Biochemist: The target is an ASCH domain-containing protein from Bacillota, possibly a single domain of it: MKALNFYSTVYQANLLAAEKRCTIRLGDKRDKYREGDLVWVTYGNRFEPRQKLFTAVIDRVVVKQLGELTAEELQAEDANLKHPEELARFLERIYNRPVTADETVSAIFFSRVLE

The starting binder is an antibody Fv: VH: QVQLVESGPGLVQPSQSLSITCTVSGFSLTSFTDHWVRQSPGKGLEWLGVIFDSGKTRYNAAFISRLSITKDNSKSQVFFKMNSLQPNDTAVYYCDRAPSNADEIDYWGQGTLVTVSA VL: DVLMTQSPLSLPVSLGDQASISCRSSQTLLDEFGDDNLEWYLQKPGQSPKLLIYKGSDLAYGVPDRFSGSGSGTDFTLKISRVEAEDLGVYYCFQWLQGQGTFGGGTKLEIK

Predicted complex (target, then binder):
């Protein structure tokens, strides 16, 4: 079973409230995350210990250019996003490098598995 | 554009201390880790230690008795100190910064050669 | 202590060949969340190391998809589907399980 790891405490609250149901990652992630896969949703910084939040199922993975993301896809990542450019600026802050509309991204949709 | 520049003494006498300053520019994140790595012809790459965003450190067990890593975030500088150098400590020393919140990228300096005379 | 063993030490190739480099750890690098704590780096001549692959199989920023990583636990492989001149240099695996970093001894990819 693989992990979807998250770094922000804001995401932890949104994930637990089931408000965050998509994560948009740079690159083509179709080989790592496939529809129907069970994953651990985890929280923790790189090089530091992580904690499990819950188990989820991958509902679908959509691979496209960042600029092609729809408002629905963006809002599934973060309800406050409206335009792909806002996501690009957010990713630039995370990676401290340029992010353009031509970047390949994976929109990974997931649902919490009820116990 | 992110740049890391190591500044060191070049030549060190045996038994003396090594001090290297890593100066970082173009890096805007507030949460990161800084690693130190050296490379010698006979040993390849060796990981020496890390300073975390919190200021907590962790050192390679083989170097822990003579190694100290500190930082000054207001100056975007990381300081590496190693005591009791011997000729087999001759190496290129690198600093390497990784964002705490991203796995897929890190930033390396160009390295600085430190030679410990015989 | 985690020992990292790479093979081969030197890998001569022709441009356009497939290349395969192995890394073996003395302990499992698979963590309790199913991630392998294994990275691959390339050091080109005269340059600093650059991250190629993290978590055993994920491509780092800017790395072309002719590179791939596979394996889990103790045995890992880096593959290059079609070697280009810019791929020449020394490849290192690196582990970070338990808060101690260890590099492999390196594999030099060079022209026949």
């Amino acid at each position: 079973m693989k992990a979807l790891n998250f770094y922000s405490t804001v995401y932890q609250a949104n994930l637990l409230a089931a408000e965050k149901r998509c994560t948009i990652r740079l690159g083509d992630k179709r080989d790592k995350y496939r529809e129907g896969d069970l994953v651990w949703v985890t929280y923790g910084n790189r090089f530091e210990p992580r904690q499990k939040l819950f188990t989820a199922v991958i509902d679908r993975v959509v691979v496209k250019q960042l600029g092609e993301l729809t408002a629905e896809e963006l809002q599934a990542e973060d309800a406050n996003l409206k335009h792909p450019e806002e996501l690009a600026r957010f990713l630039e802050r995370i990676y401290n490098r340029p992010v353009t509309a031509d970047e390949t991204v994976s929109a990974i949709f997931f649902s919490r598995v009820l116990e | 554009q992110v740049q890391l520049v190591e500044s060191g003494p070049g030549l060190v006498q045996p038994s003396q201390s090594l001090s290297i300053t890593c100066t970082v520019s173009g890096f805007s994140l507030t949460s990161f880790t800084d690693h130190w790595v050296r490379q010698s012809p006979g040993k390849g790459l060796e990981w020496l230690g890390v300073i975390f965003d919190s200021g907590k450190t962790r050192y390679n067990a083989a170097f822990i008795s003579r190694l100290s890593i500190t930082k000054d975030n207001s100056k975007s500088q990381v300081f590496f100190k190693m005591n009791s150098l011997q000729p087999n400590d001759t190496a290129v020393y690198y600093c390497d910064r990784a964002p705490s919140n991203a796995d897929e990228i890190d930033y390396w300096g160009q390295g600085t050669l430190v030679t410990v005379s015989a | 202590d985690v020992l990292m063993t790479q093979s081969p030490l030197s890998l001569p190739v022709s441009l356009g060949d497939q290349a395969s480099i192995s890394c073996r750890s003395s302990q499992t690098l698979l963590d309790e969340f199913g991630d392998d704590n294994l990275e691959w780096y390339l050091q080109k001549p005269g340059q600093s190391p650059k991250l190629l692959i993290y978590k055993g199989s994920d491509l780092a920023y800017g790395v072309p998809d002719r590179f791939s990583g596979s394996g889990s636990g103790t045995d890992f492989t880096l593959k290059i589907s079609r070697v280009e001149a810019e791929d020449l240099g020394v490849y290192y695996c690196f582990q970070w399980l338990q808060g101690q970093g260890t590099f492999g001894g390196g594999t030099k990819l060079e022209i026949k």

Where does it sit?

Structural biologist: Every structure and outcome here is predicted, and none is measured. Numbering is sequential along each chain; H: and L: mark the heavy and light chains, and target residues have no prefix. The antibody surrounds the loop from Asn45 to Arg50. CDR-H3 also reaches Tyr7 and Tyr95, while CDR-L1 lies against Trp40, Thr42 and Lys52.

Biochemist: What does H:Glu104→Asp + L:Trp96→Tyr do, in CDR-H3 and CDR-L3?

Structural biologist: The calculation disfavors it. The shorter aspartate loses glutamate's packing on Tyr95. Tyrosine lies against Arg46 and Phe47 but lacks tryptophan's hydrogen bond to the Phe47 backbone. The pose shifts too, and either mutation could be responsible.

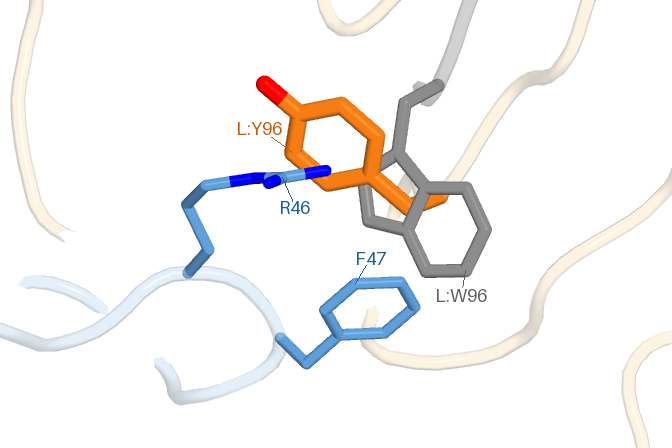
L:Trp96→Tyr beside Arg46 and Phe47, with the old side chain gray, the new one orange and target residues blue. Each close-up shows one of several predicted models, with close polar atoms joined by dashes; the discussion ignores those that don't recur across predictions.

Biochemist: And H:Ser100→Thr, in CDR-H3?

Structural biologist: Predicted affinity is essentially unchanged. Threonine keeps serine's packing on Asn45 and its hydrogen bond to Arg46. That bond joins two backbones, so an extra methyl plausibly matters little.

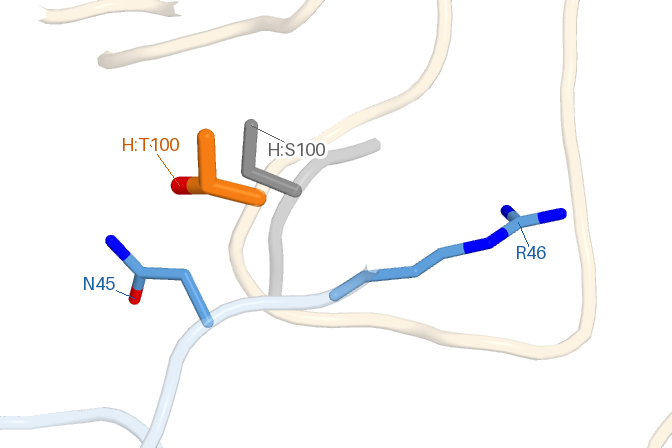
H:Ser100→Thr with Asn45 and Arg46.

Biochemist: What about its neighbor, H:Pro99→Asn?

Structural biologist: The calculation has no real preference. Proline only grazes Arg46 and Ile94, whereas asparagine hydrogen-bonds to the Ile94 backbone. However, H:Ser100 and H:Ala102 lose their backbone bonds to Arg46, which may cancel the gain.

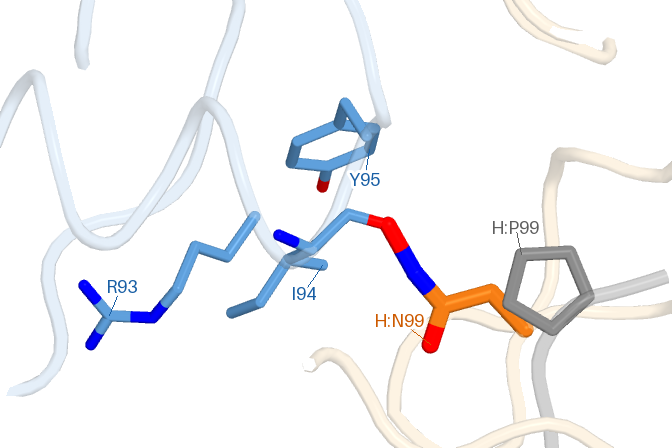
H:Pro99→Asn with Arg93, Ile94 and Tyr95.

Biochemist: How does H:Phe52→Ile + L:Tyr61→Arg fare, in CDR-H2 and CDR-L2?

Structural biologist: It is strongly disfavored by the calculation. The original rings rest on Phe47 and Glu48, and on Arg97, respectively. Losing them and putting arginine near Arg97 could both hurt, but this design has no reliable pose from which to judge.

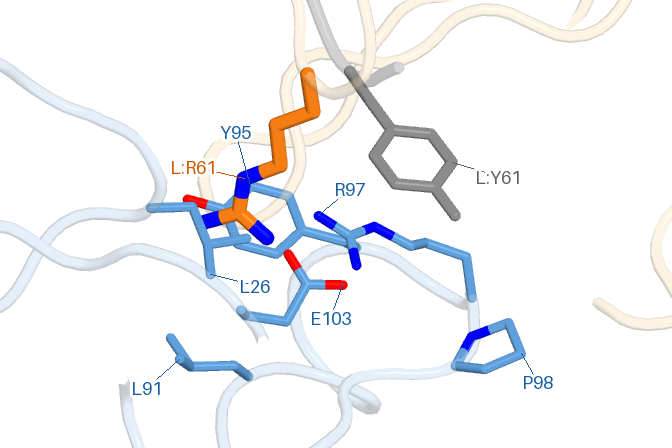
L:Tyr61→Arg laid onto the earlier design's pose, with Leu26, Tyr95, Arg97 and Glu103.

Biochemist: What happens with the framework mutation L:Tyr54→Phe?

Structural biologist: Predicted affinity is lower. Tyrosine brushes Lys29; phenylalanine makes no stable contact. The pose moves, and H:Ser100 and H:Ala102 lose their bonds to Arg46. The hydroxyl may help position the antibody, though so faint a contact explains little.

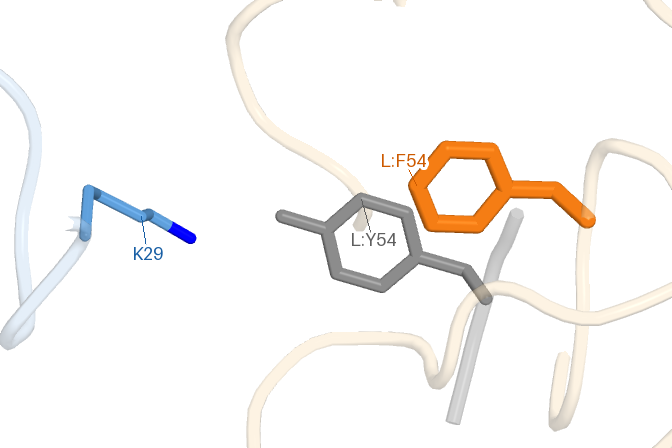
L:Tyr54→Phe near Lys29.

Biochemist: Next, H:Gly26→Ala + L:Glu39→Tyr, in CDR-H1 and CDR-L1?

Structural biologist: The calculation favors this pair, which becomes the working design. Alanine loses glycine's marginal contact with Asn96, and tyrosine trades a salt bridge with Arg46 for a light touch on Phe47. Elsewhere, H:Thr33 now packs against Phe47 and L:Phe33 gains a backbone bond to Ala3. Enclosing Phe47 may outweigh the salt bridge, but neither mutation can be credited alone.

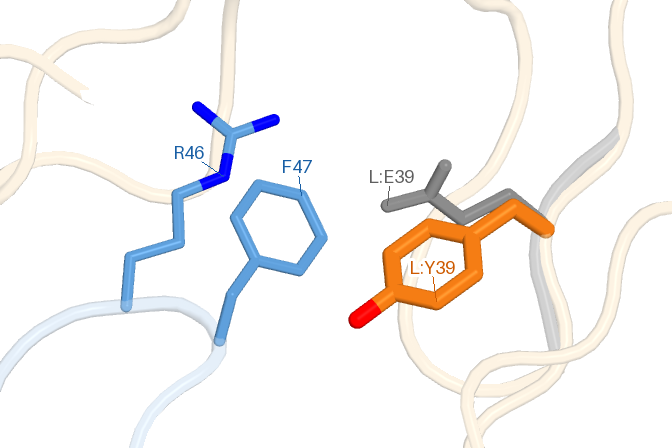
L:Glu39→Tyr with Arg46 and Phe47.

Biochemist: On that background, what of H:Phe27→Asn + H:Ala102→Asp, in CDR-H1 and CDR-H3?

Structural biologist: Predicted affinity stays about level, so neither is kept. Asparagine loses the ring's packing on Asn96. Aspartate preserves alanine's backbone bond to Arg46 and its contact with Tyr95. H:Asp103 exchanges its backbone bond to Arg46 for a salt bridge, so gains and losses may balance.

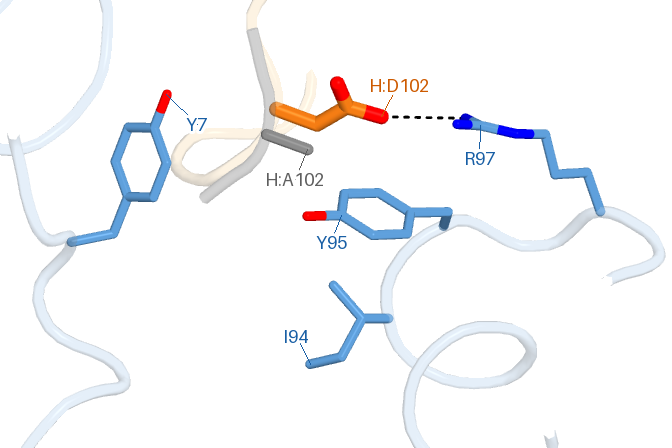
H:Ala102→Asp with Tyr7, Ile94, Tyr95 and Arg97.

Biochemist: And H:Leu29→Asp + H:Phe52→Lys, in CDR-H1 and CDR-H2?

Structural biologist: That design is disfavored by the calculation. Aspartate gives up leucine's packing on Asn96, and lysine only skims Phe47 and Glu48, where phenylalanine sat snugly. L:Trp96 also loses its bond to Phe47. A ring probably suits H:52, although both replacements there come with a second mutation.

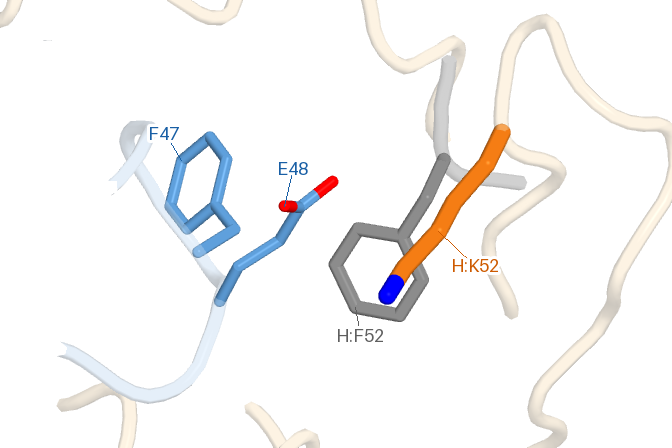
H:Phe52→Lys with Phe47 and Glu48.

Biochemist: What does L:Asp31→Ser do in CDR-L1?

Structural biologist: It gives higher predicted affinity and joins the working design. The salt bridge with Arg50 becomes a hydrogen bond. Farther away, H:Val2, H:Phe27 and H:Pro99 gain packing on Arg97, Pro98 and Tyr95, respectively. With L:Asp35 also available to pair with Arg50, a small neutral partner may suffice and let the heavy chain settle more closely.

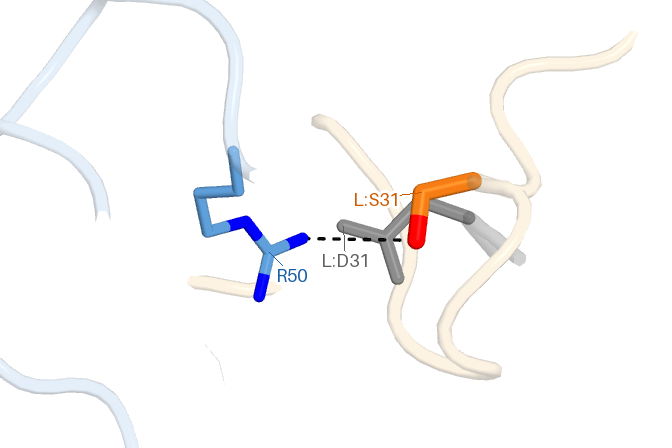
L:Asp31→Ser with Arg50.

Biochemist: Now H:Ser31→Asn, in CDR-H1, + H:Ala102→Asp?

Structural biologist: Predicted affinity is much lower. Asparagine loses serine's slight contact with Asn96, while aspartate again keeps alanine's contacts. H:Val2 comes off Arg97, H:Pro99 comes off Tyr95, and H:Asp103 loses its backbone bond to Arg46. The same aspartate appeared harmless with a different partner and background, so it cannot simply take the blame.

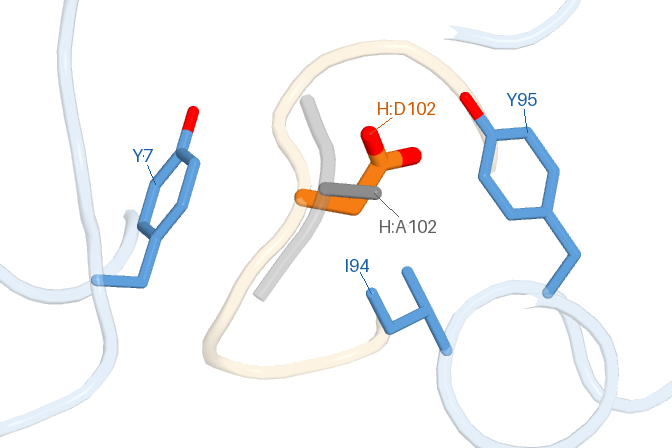
H:Ala102→Asp with Tyr7, Ile94 and Tyr95.

Biochemist: How about H:Pro99→Ile?

Structural biologist: The calculation disfavors it. Proline by now nestles against Tyr95 and Asn96, whereas isoleucine meets Arg46, Ile94 and Asn96 only loosely. H:Phe27 also leaves Arg97 and Pro98. Since asparagine was tolerated earlier, the problem may be isoleucine's branched shape or packing that proline has since acquired.

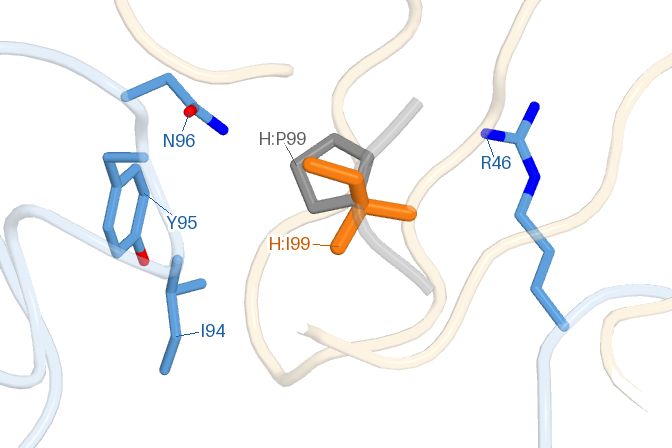
H:Pro99→Ile with Arg46, Ile94, Tyr95 and Asn96.

Biochemist: Further along CDR-H3, H:Asp103→Trp?

Structural biologist: This lowers predicted affinity. Aspartate packs on Tyr7, hydrogen-bonds to it, and bonds to Arg46 through its own backbone. Tryptophan lies against both residues but makes neither bond, and H:Glu104 loses a salt bridge with Lys29. Bulk seems a poor substitute for those polar contacts.

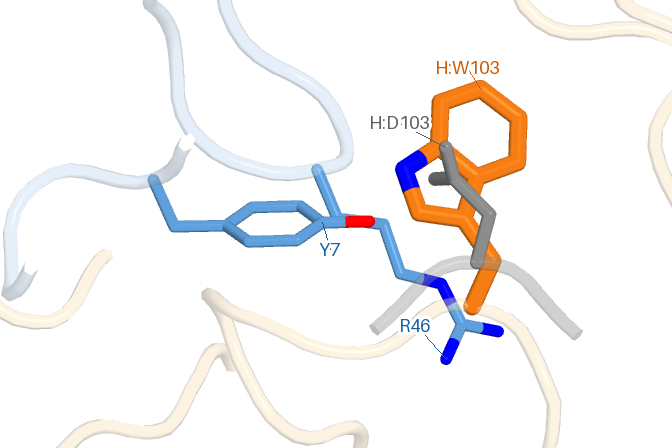
H:Asp103→Trp with Tyr7 and Arg46.

Biochemist: And H:Asp103→Ser?

Structural biologist: Serine is also disfavored by the calculation. It retains both hydrogen bonds, so those alone are not enough. It lacks aspartate's packing on Tyr7 and, like tryptophan, its negative charge, which may matter near Arg46.

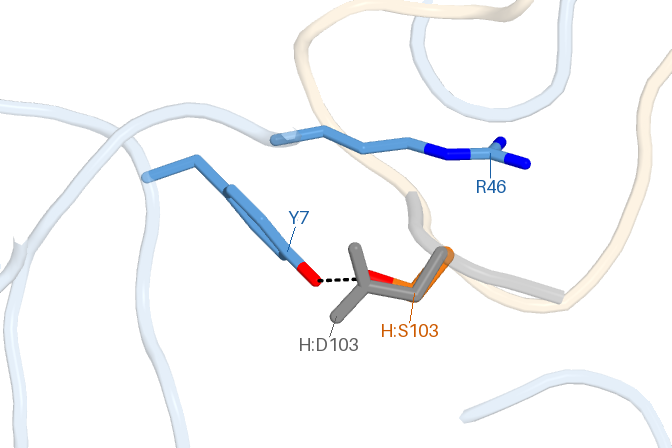
H:Asp103→Ser with Tyr7 and Arg46.

Biochemist: Back in CDR-L1, what about L:Phe33→Asp?

Structural biologist: Predicted affinity is far lower. Phenylalanine spreads across Trp40, Thr42, Arg50, Gln51 and Lys52, but aspartate reaches only Thr42 and Arg50. Heavy-chain packing on Arg97 and Pro98 is lost as well. Despite its basic residues, this patch appears to need a broad nonpolar face.

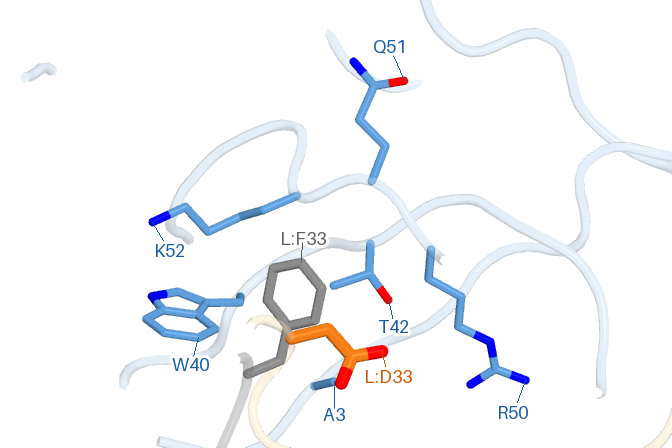
L:Phe33→Asp with Trp40, Thr42, Arg50, Gln51 and Lys52.

Biochemist: And next door, L:Glu32→Gln?

Structural biologist: The calculation favors it, and it enters the working design. Glutamate grazes Trp40; the similarly sized but neutral glutamine grazes Trp40 and Arg50. Elsewhere, L:Tyr61 loses a hydrogen bond to Arg97. These contacts do not explain the gain.

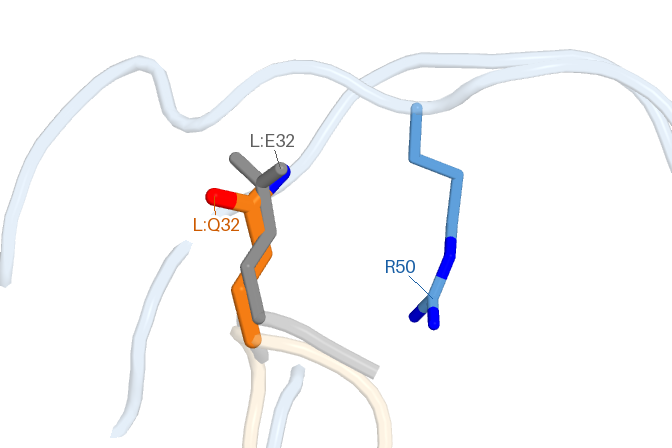
L:Glu32→Gln near Arg50.

Biochemist: Which design is best overall?

Structural biologist: The one carrying H:Gly26→Ala + L:Asp31→Ser + L:Glu32→Gln + L:Glu39→Tyr, with a confidently modelled interface and much higher predicted affinity than the start: VH: QVQLVESGPGLVQPSQSLSITCTVSAFSLTSFTDHWVRQSPGKGLEWLGVIFDSGKTRYNAAFISRLSITKDNSKSQVFFKMNSLQPNDTAVYYCDRAPSNADEIDYWGQGTLVTVSA VL: DVLMTQSPLSLPVSLGDQASISCRSSQTLLSQFGDDNLYWYLQKPGQSPKLLIYKGSDLAYGVPDRFSGSGSGTDFTLKISRVEAEDLGVYYCFQWLQGQGTFGGGTKLEIK

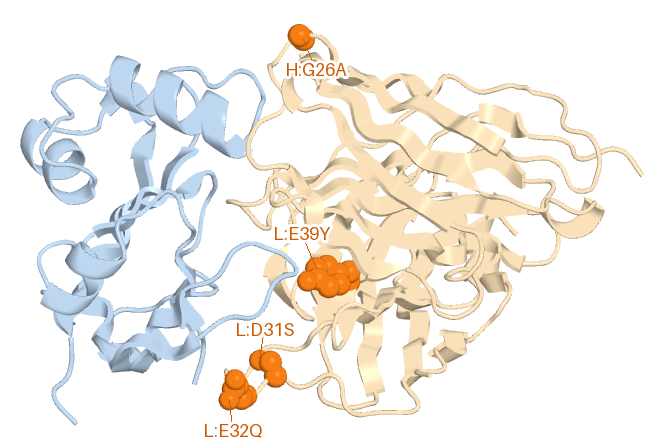
The final complex, with the target pale blue, the binder pale orange and side chains that differ from the start as orange spheres.

Biochemist: So what does this target want from a binder?

Structural biologist: The predictions favor aromatic cover in two places: L:Phe33 on the patch around Trp40, and H:Phe52, L:Trp96 and L:Tyr39 around Phe47, though the last three are never changed alone. They favor a CDR-H3 whose backbone bonds to Arg46, with aspartate at H:103 against Tyr7 and proline rather than isoleucine at H:99 beside Tyr95. At the edges, the best design keeps L:Tyr54's hydroxyl toward Lys29, and H:Phe27 and L:Tyr61 against Arg97.

Although the site is rich in basic residues, the predictions favor acids only selectively. L:Asp35 and H:Glu104 retain salt bridges to Arg50 and Lys29, but neutral polar side chains do better at L:31 and L:32. They argue against trading a well-packed ring for a charge, or replacing H:Asp103 with either a bulky ring or a small neutral side chain.